The target is a protein from Alphaproteobacteria that contains a peptidase S11 D-Ala-D-Ala carboxypeptidase A C-terminal domain. The site consists mostly of β-strands, with exposed backbone, a hydrophobic patch and several arginines.

Target sequence: MSSEKARRDEAERLMKWGFDAWEGRELVPAGASLGRIDVGKGSAPAVATETGIAVRMTVPKGYAGGYRAVMRSRSPLAAPVTYGTPVADLVITPDGLPPQTTPLIAATDVAEGSWWARGRTGFYRLTGL

The binder is a 121-residue nanobody that starts as: QVQLVESGGGLVQAGGSLRLSCAASGFSFGDAQFHWYRQAPGKEREWVAAIDLLTGTTHYADSVKGRFTISRDNAKNTVYLQMNSLKPEDTAVYYCNVFRFISETEFLIYWGQGTQVTVSS

Here is the predicted structure of the unmutated complex.
């Protein structure tokens, strides 16, 4: 009887955990464009960022609070910047819960720019070089 | 205070159409990204479509491409989801979500309360 009770108690615990605990939520889809980061001495003044994979967060079931998202990077980035490399962290904090950090990747290449172009105008204005 | 209110859900036969609305208040349209998500009973919430209000760029999940269209009306502070060729598999609570960009490095995420869509065979 004690082993049968122990199995029943464990089954109840697992069901209660799954019922009362946590759910996953996709907060940001894969490939989402979230912003740009300044690039120093590059062929463009900034690089677009995107999520490499969907950003999912585990929150209590029924969570109804907000989320604060902060992008952290070394800005400006040094050229060159290579497509698909991590260039920033996205830190998402649900109200009253621990934050989760997800990398953001460069959505394009940014080559090292011409020294003429950097000395005469802002880097971003040199489109079509 | 930001609020998102979804509307336009209901019961519709397979092959039919619905247009969902997400009315936003508490911020001006501008630098924001709106999303539609849906959640069927017992399933995780899944992304459906997005629109970037600054650029006008739209994106769709593969399961809805060609059938659903996201759009906006800036004068009404409202984002829409036109859903055509509806299938029973589209039955879910549909949620509006917005990324409101505060700065180059910070944004807030808000959710609406949802609107039920039921597609009968």
């Amino acid at each position: 009887m004690s082993s049968e009770k122990a199995r029943r108690d464990e089954a109840e615990r697992l069901m209660k955990w799954g019922f009362d605990a946590w759910e996953g939520r996709e907060l940001v889809p894969a490939g989402a464009s979230l912003g740009r980061i300044d690039v120093g001495k590059g062929s463009a003044p900034a690089v677009a960022t995107e999520t490499g994979i969907a950003v999912r967060m585990t929150v209590p079931k029924g969570y109804a609070g907000g989320y604060r998202a902060v992008m952290r990077s070394r800005s400006p980035l040094a050229a060159p910047v290579t497509y698909g490399t991590p260039v920033a962290d996205l830190v998402i904090t649900p109200d009253g819960l621990p934050p989760q950090t997800t990398p953001l990747i460069a959505a394009t290449d940014v080559a090292e720019g011409s020294w003429w172009a950097r000395g005469r105008t802002g880097f971003y204005r040199l489109t079509g070089l | 205070q930001v609020q998102l209110v979804e509307s336009g859900g209901g019961l519709v036969q397979a092959g039919g159409s619905l247009r969902l609305s997400c009315a936003a208040s508490g911020f001006s349209f501008g630098d924001a990204q709106f999303h539609w998500y849906r959640q069927a009973p017992g399933k995780e919430r899944e992304w459906v479509a997005a629109i970037d209000l600054l650029t006008g760029t739209t994106h769709y999940a593969d399961s809805v491409k060609g059938r659903f269209t996201i759009s906006r009306d800036n004068a009404k502070n409202t984002v829409y989801l036109q859903m055509n060729s509806l299938k029973p598999e589209d039955t879910a609570v549909y949620y509006c979500n917005v990324f409101r960009f505060i700065s180059e490095t910070e944004f807030l995420i808000y959710w609406g309360q949802g609107t039920q869509v039921t597609v009968s065979s």

Every structure and binding outcome here comes from computation, with nothing measured. Numbering is sequential along each chain and follows no antibody scheme.

Initially, the binder's CDR3 loop lies along a target strand, with Thr105, Phe107 and Ile109 making backbone hydrogen bonds to target Met71, Ala69 and Tyr67, respectively. Each candidate is built from, and compared with, the best design so far.

## Candidate 1

F101M+L108F+I109Y sends computed binding sharply down. Beforehand, binder Phe101 grazes target Leu34, Leu108 rests on target Arg68, and Ile109 lies against target Tyr67. The candidate has no reliable pose, so contacts cannot tell us which change is responsible.

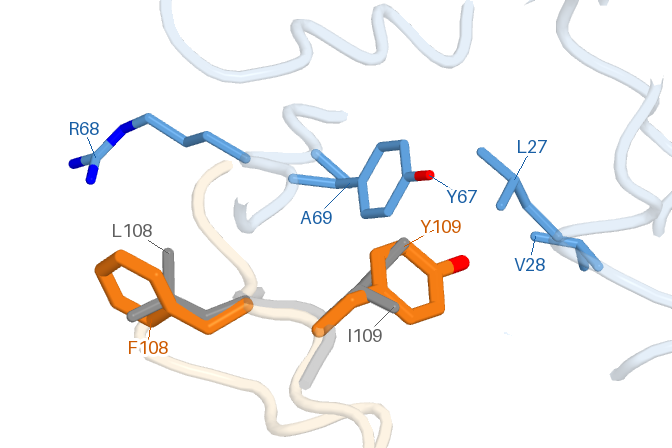
I109Y and L108F are overlaid on the earlier pose near target Tyr67 and Arg68, with old side chains gray, new ones orange and target residues blue. Only one of the repeated predictions is pictured each time, with dashes for its possible hydrogen bonds; the text follows the consensus of the predictions, so the two can differ.

## Candidate 2

F99T+E106K+F107D underperforms badly in silico, with no dependable placement. The original rings cover hydrophobic target residues: Val28 and Leu34 for binder Phe99, and Leu34, Ala69 and Leu90 for binder Phe107. Polar replacements probably suit that surface poorly, while lysine puts a like charge where binder Glu106 had a salt bridge to target Arg68.

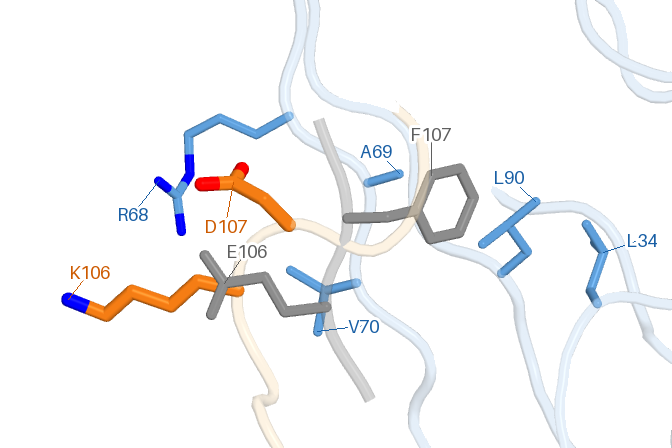
F107D and E106K are shown with target Leu34, Arg68 and Leu90.

## Candidate 3

I102E+T105I+L108Y leaves computed binding about level and is not kept. Binder position 102 has no stable contact either way. Ile105 preserves the backbone bond and packing with target Met71, and Tyr108 still leans on target Arg68, suggesting some tolerance at these binder positions.

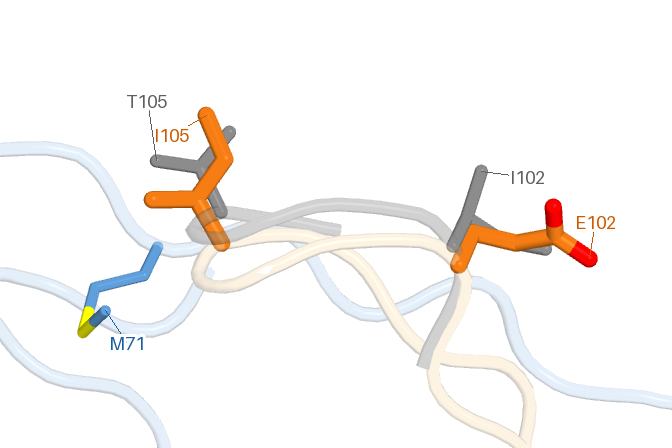
T105I and I102E appear with target Met71.

## Candidate 4

With E106D+F107P, computed binding drops steeply and the pose becomes uncertain. Proline lacks both the aromatic ring and the amide hydrogen of binder Phe107, whose backbone pairs with target Ala69. The shorter aspartate may also reach target Arg68 less easily.

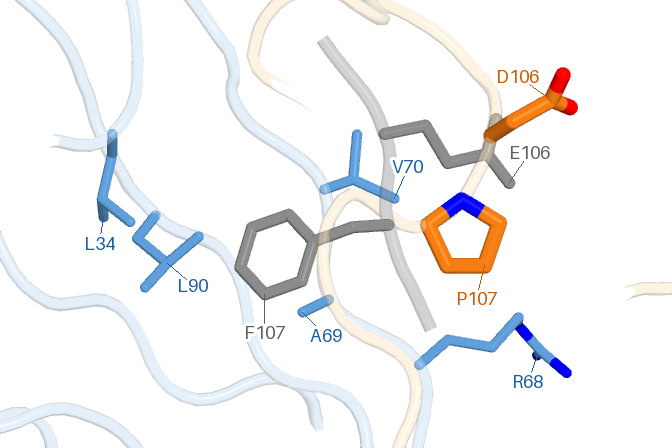
E106D and F107P are drawn with target Arg68, Ala69 and Val70.

## Candidate 5

T105I+L108M+I109Y strongly underperforms in silico, yielding no trustworthy pose. T105I was tolerated in candidate 3, so suspicion falls on the changes facing target Arg68 and Tyr67. I109Y, shared with candidate 1, may be too bulky.

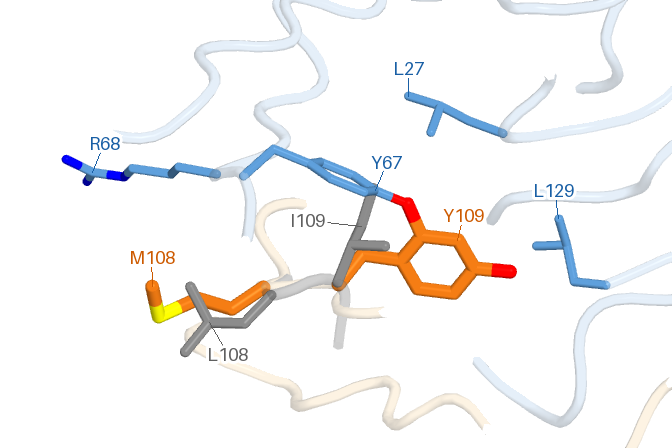
I109Y and L108M are shown with target Leu27, Tyr67 and Arg68.

## Candidate 6

F101I+E106I+F107W outperforms the start in silico and becomes the best design so far. Binder Trp107 keeps phenylalanine's contacts and extends to target Gly35 and Met71. Ile106 still touches target Arg68 and Val70 but forfeits the salt bridge, while binder Ile101 has no lasting contact.

As the pose shifts, binder Ile109 gains target Leu27 and binder Tyr37 leaves target Glu26. Broader hydrophobic coverage may explain the gain, though no change is isolated.

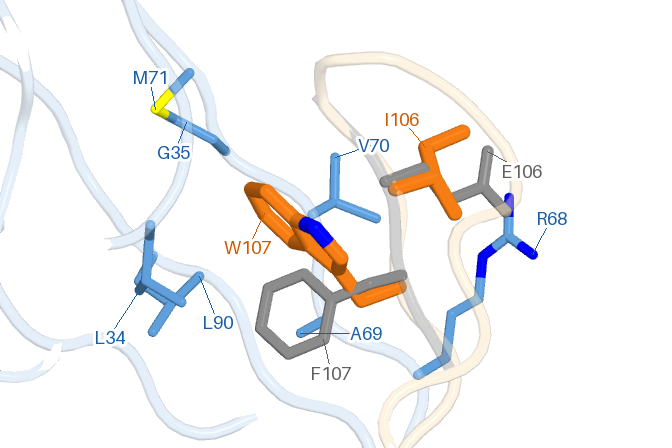
F107W and E106I appear with target Leu34, Gly35, Arg68 and Met71.

## Candidate 7

Computed binding goes up with I106E+L108F. Binder Glu106 restores the salt bridge to target Arg68, and Phe108 replaces leucine against the same arginine. An acid and an aromatic ring can both suit arginine's flat, positive end, so either may help. The best design so far now carries F101I+F107W+L108F relative to the start.

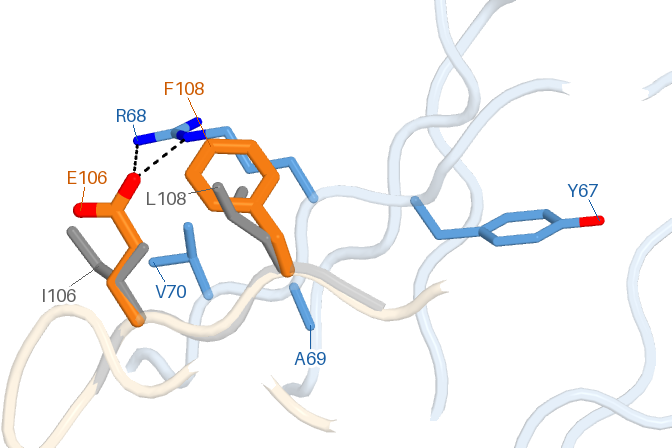
I106E and L108F are drawn with target Arg68 and Val70.

## Candidate 8

H35Y+I101F+W107F underperforms in silico. Binder position 35 trades a faint touch on target Thr127 for packing against Pro29, and position 101 goes from skimming target Arg125 to resting on Leu34. However, binder Phe107 no longer reaches target Met71. The shifted pose adds hydrogen bonds to target Ser33 and Glu26, but binder Ile109 and Trp111 lose contacts with target Leu27. The losses may outweigh the gains.

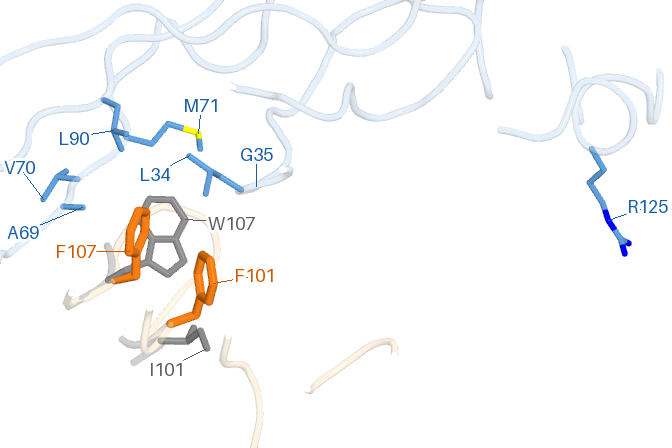
W107F and I101F are shown with target Leu34, Met71 and Arg125.

## Candidate 9

F99L+I101F takes computed binding far down. Binder position 99 moves from target Leu34 to Val28, and Phe101 takes its place on Leu34. The binder shifts, gaining a salt bridge from Glu44 to target Arg56 but losing Trp111's hydrogen bond to target Leu27. These exchanges do not explain so large a fall.

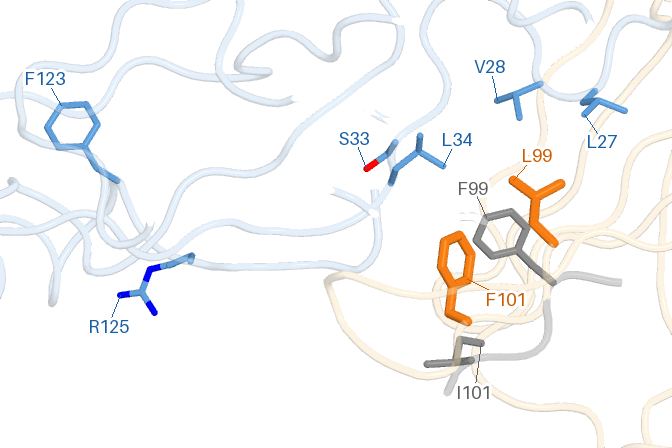
F99L and I101F appear with target Val28, Leu34 and Arg125.

## Candidate 10

H35Y+F99L+I101F lowers computed binding. Binder Leu99 and Phe101 again meet target Val28 and Leu34, and the bond to target Leu27 is again lost. Only H35Y separates this from candidate 9, so tyrosine appears to soften the loss, perhaps by lying against target Pro29.

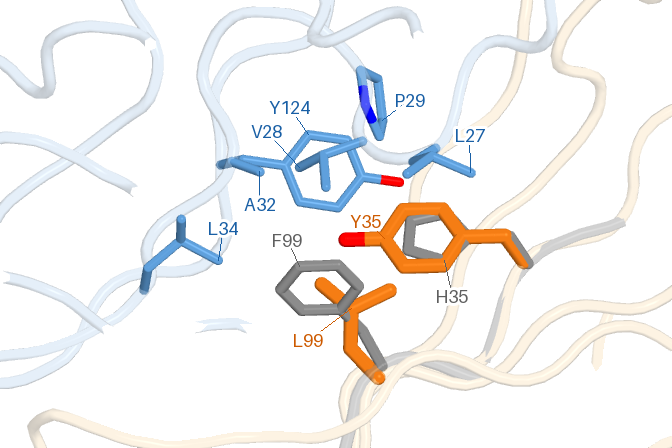
H35Y and F99L are shown near target Val28, Pro29 and Leu34, with the old binder overlaid on the new pose.

## Candidate 11

H35Y+W107F underperforms in silico. In the altered pose, binder Tyr35 meets target Leu126, while Phe107 keeps target Leu34 and Ala69 but gives up Met71 and Leu90. Thinner coverage of the hydrophobic patch is a plausible cause.

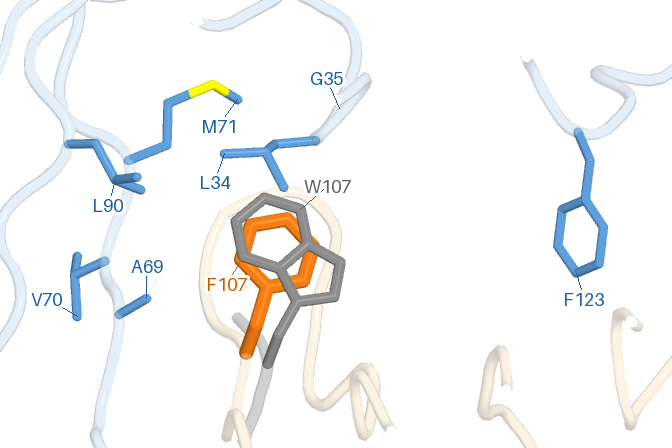
W107F is drawn with target Leu34, Ala69, Met71 and Leu90.

## Candidate 12

With H35Y+F99L+W107F, computed binding goes up, making this the best design so far. Binder Leu99 stays on target Leu34, Tyr35 settles on target Pro29, and Phe107 loses target Met71 but retains Leu90. The repositioned binder loses Trp111's bond to target Leu27, while its Gln33 and Tyr37 gain hydrogen bonds to target Ser33 and Glu26.

Only F99L distinguishes this from candidate 11, so the smaller side chain may let its neighbors seat better. Candidates 9 and 10 also carry it, which suggests that the benefit depends on context.

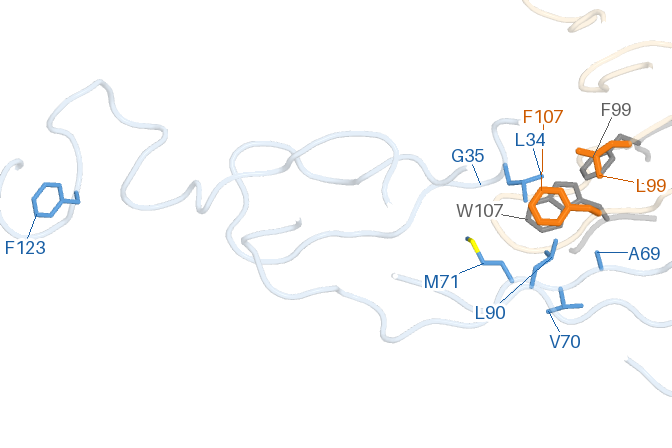
W107F and F99L appear with target Leu34, Ala69 and Leu90.

## Candidate 13

T105F+F107Y+F108L performs about equally in silico and is not carried forward. Binder Tyr107 adds packing on target Met71 and a hydrogen bond to the backbone of target Gly35. Positions 105 and 108 keep their target partners, Met71 and Arg68. Extra contacts need not improve a prediction.

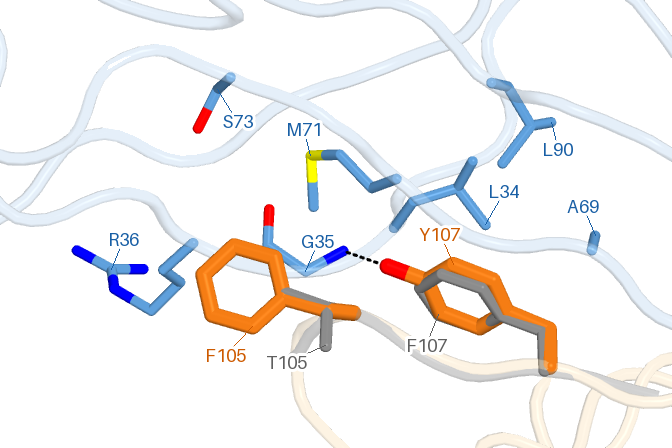
F107Y and T105F are shown with target Gly35 and Met71.

## Candidate 14

Computed binding plunges with N97Q+T105Y+I109Y, and no credible pose emerges. Binder Asn97 had bonded to the backbone of target Leu27, a geometry that longer glutamine may disturb. Every candidate with I109Y has lacked a reliable pose, which implicates that change without isolating it.

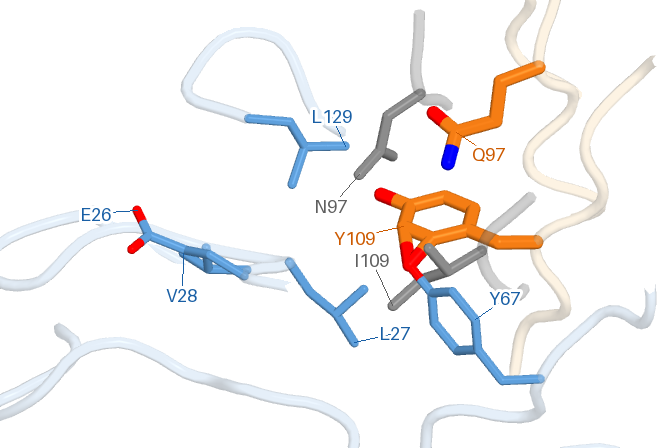
I109Y and N97Q are drawn with target Leu27 and Tyr67.

## Candidate 15

E104W+I109F underperforms in silico. Binder Trp104 stays against target Arg36 and adds Ala46, while Phe109 adds target Val28 and Ala69. Despite this wider contact, removing an acid beside arginine or crowding the paired strands may be costly.

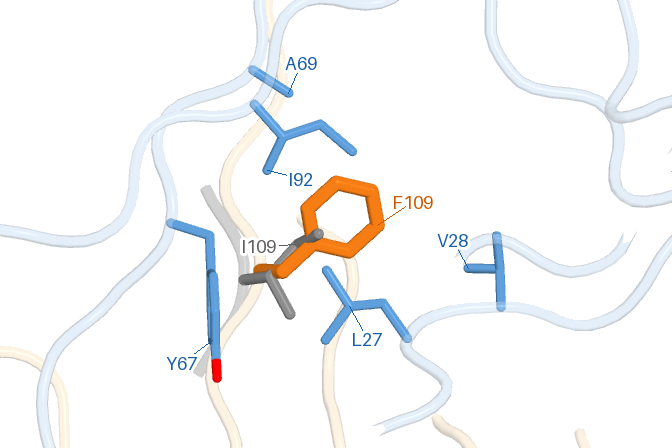
I109F appears with target Leu27, Val28, Tyr67 and Ala69.

## Candidate 16

L99F+F108W drives computed binding steeply down. Binder Trp108 remains on target Arg68, but position 99 swings from target Leu34 to Val28. The pose shifts and loses the hydrogen bonds to target Ser33 and Glu26. This fits a preference for leucine in this background, although tryptophan may share the blame.

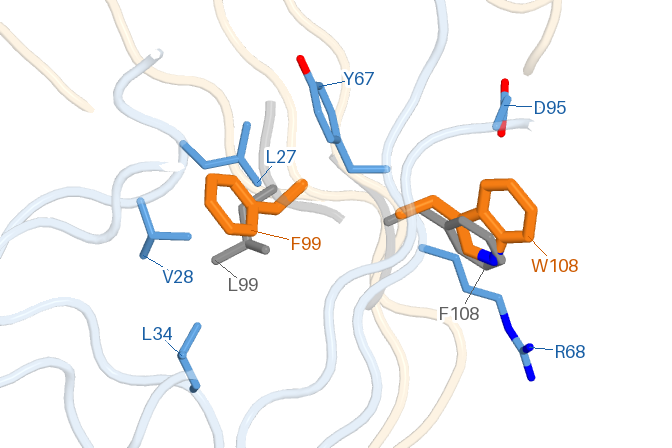
F108W and L99F are shown with target Val28, Leu34 and Arg68.

## Candidate 17

E104M+F108Y+I109L underperforms in silico by a wide margin. Binder positions 108 and 109 retain their contacts, but Met104 only brushes target Arg36 and Met71, losing glutamate's packing and hydrogen bond with Arg36. That loss is a possible cause, as is leucine's different branching at 109.

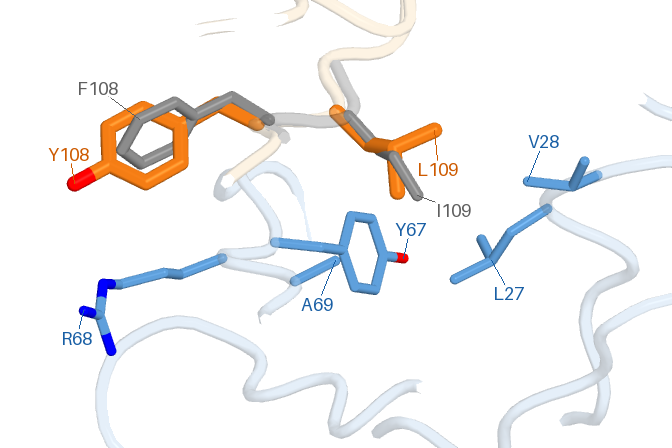
I109L and F108Y are drawn with target Leu27, Tyr67 and Arg68.

## Candidate 18

Computed binding goes far down with Y35E+L99P, leaving no convincing pose. Glutamate replaces the ring that lay on target Pro29 with a charge. Proline removes the leucine that met target Leu34 and may distort the binder's backbone.

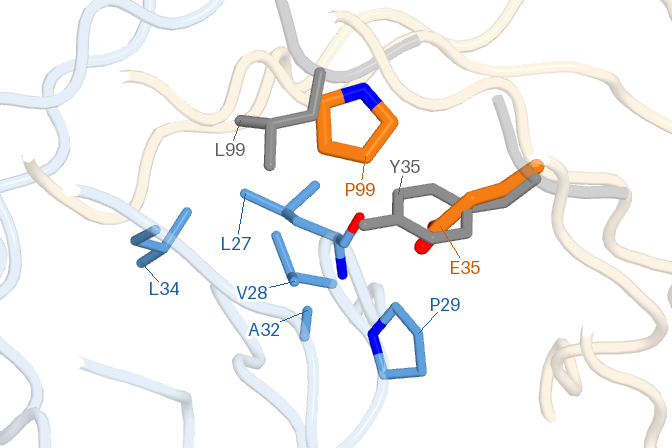
Y35E and L99P are overlaid on the earlier pose near target Pro29 and Leu34.

## What the target wants

Candidate 12 is the best overall. It carries H35Y+F99L+F101I+L108F, far outperforms the start in silico, and has a confidently predicted interface.

Final sequence: QVQLVESGGGLVQAGGSLRLSCAASGFSFGDAQFYWYRQAPGKEREWVAAIDLLTGTTHYADSVKGRFTISRDNAKNTVYLQMNSLKPEDTAVYYCNVLRIISETEFFIYWGQGTQVTVSS

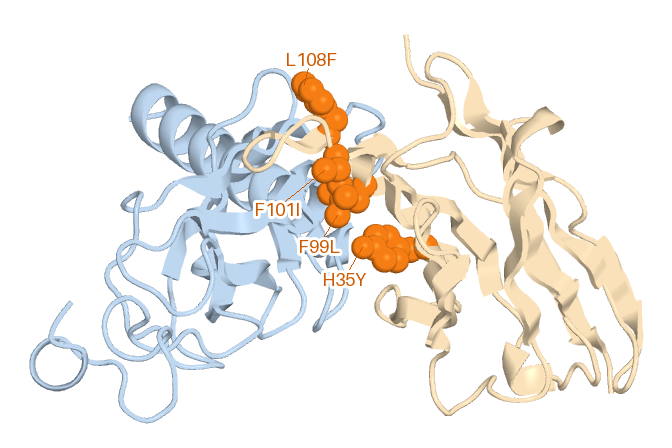
The final complex shows the target in pale blue and the binder in pale orange, with the H35Y+F99L+F101I+L108F side chains as orange spheres.

The predictions favor a CDR3 whose backbone at 105, 107 and 109 pairs with the target strand. Binder position 107 suits an aromatic ring over target Leu34 and Leu90, and 109 does best as isoleucine. Acids at binder 104 and 106 face target Arg36 and Arg68, while 105 and 108 appear more tolerant.

Beside that strand, the favored binder combination is Tyr35 on target Pro29 and Leu99 on target Leu34, together with Ile101 and Phe107 in the binder. Although the evidence comes from grouped changes, the predictions argue against proline at 99 or 107, acids at 35 or 107, lysine at 106, hydrophobic replacements at 104 and aromatic rings at 109.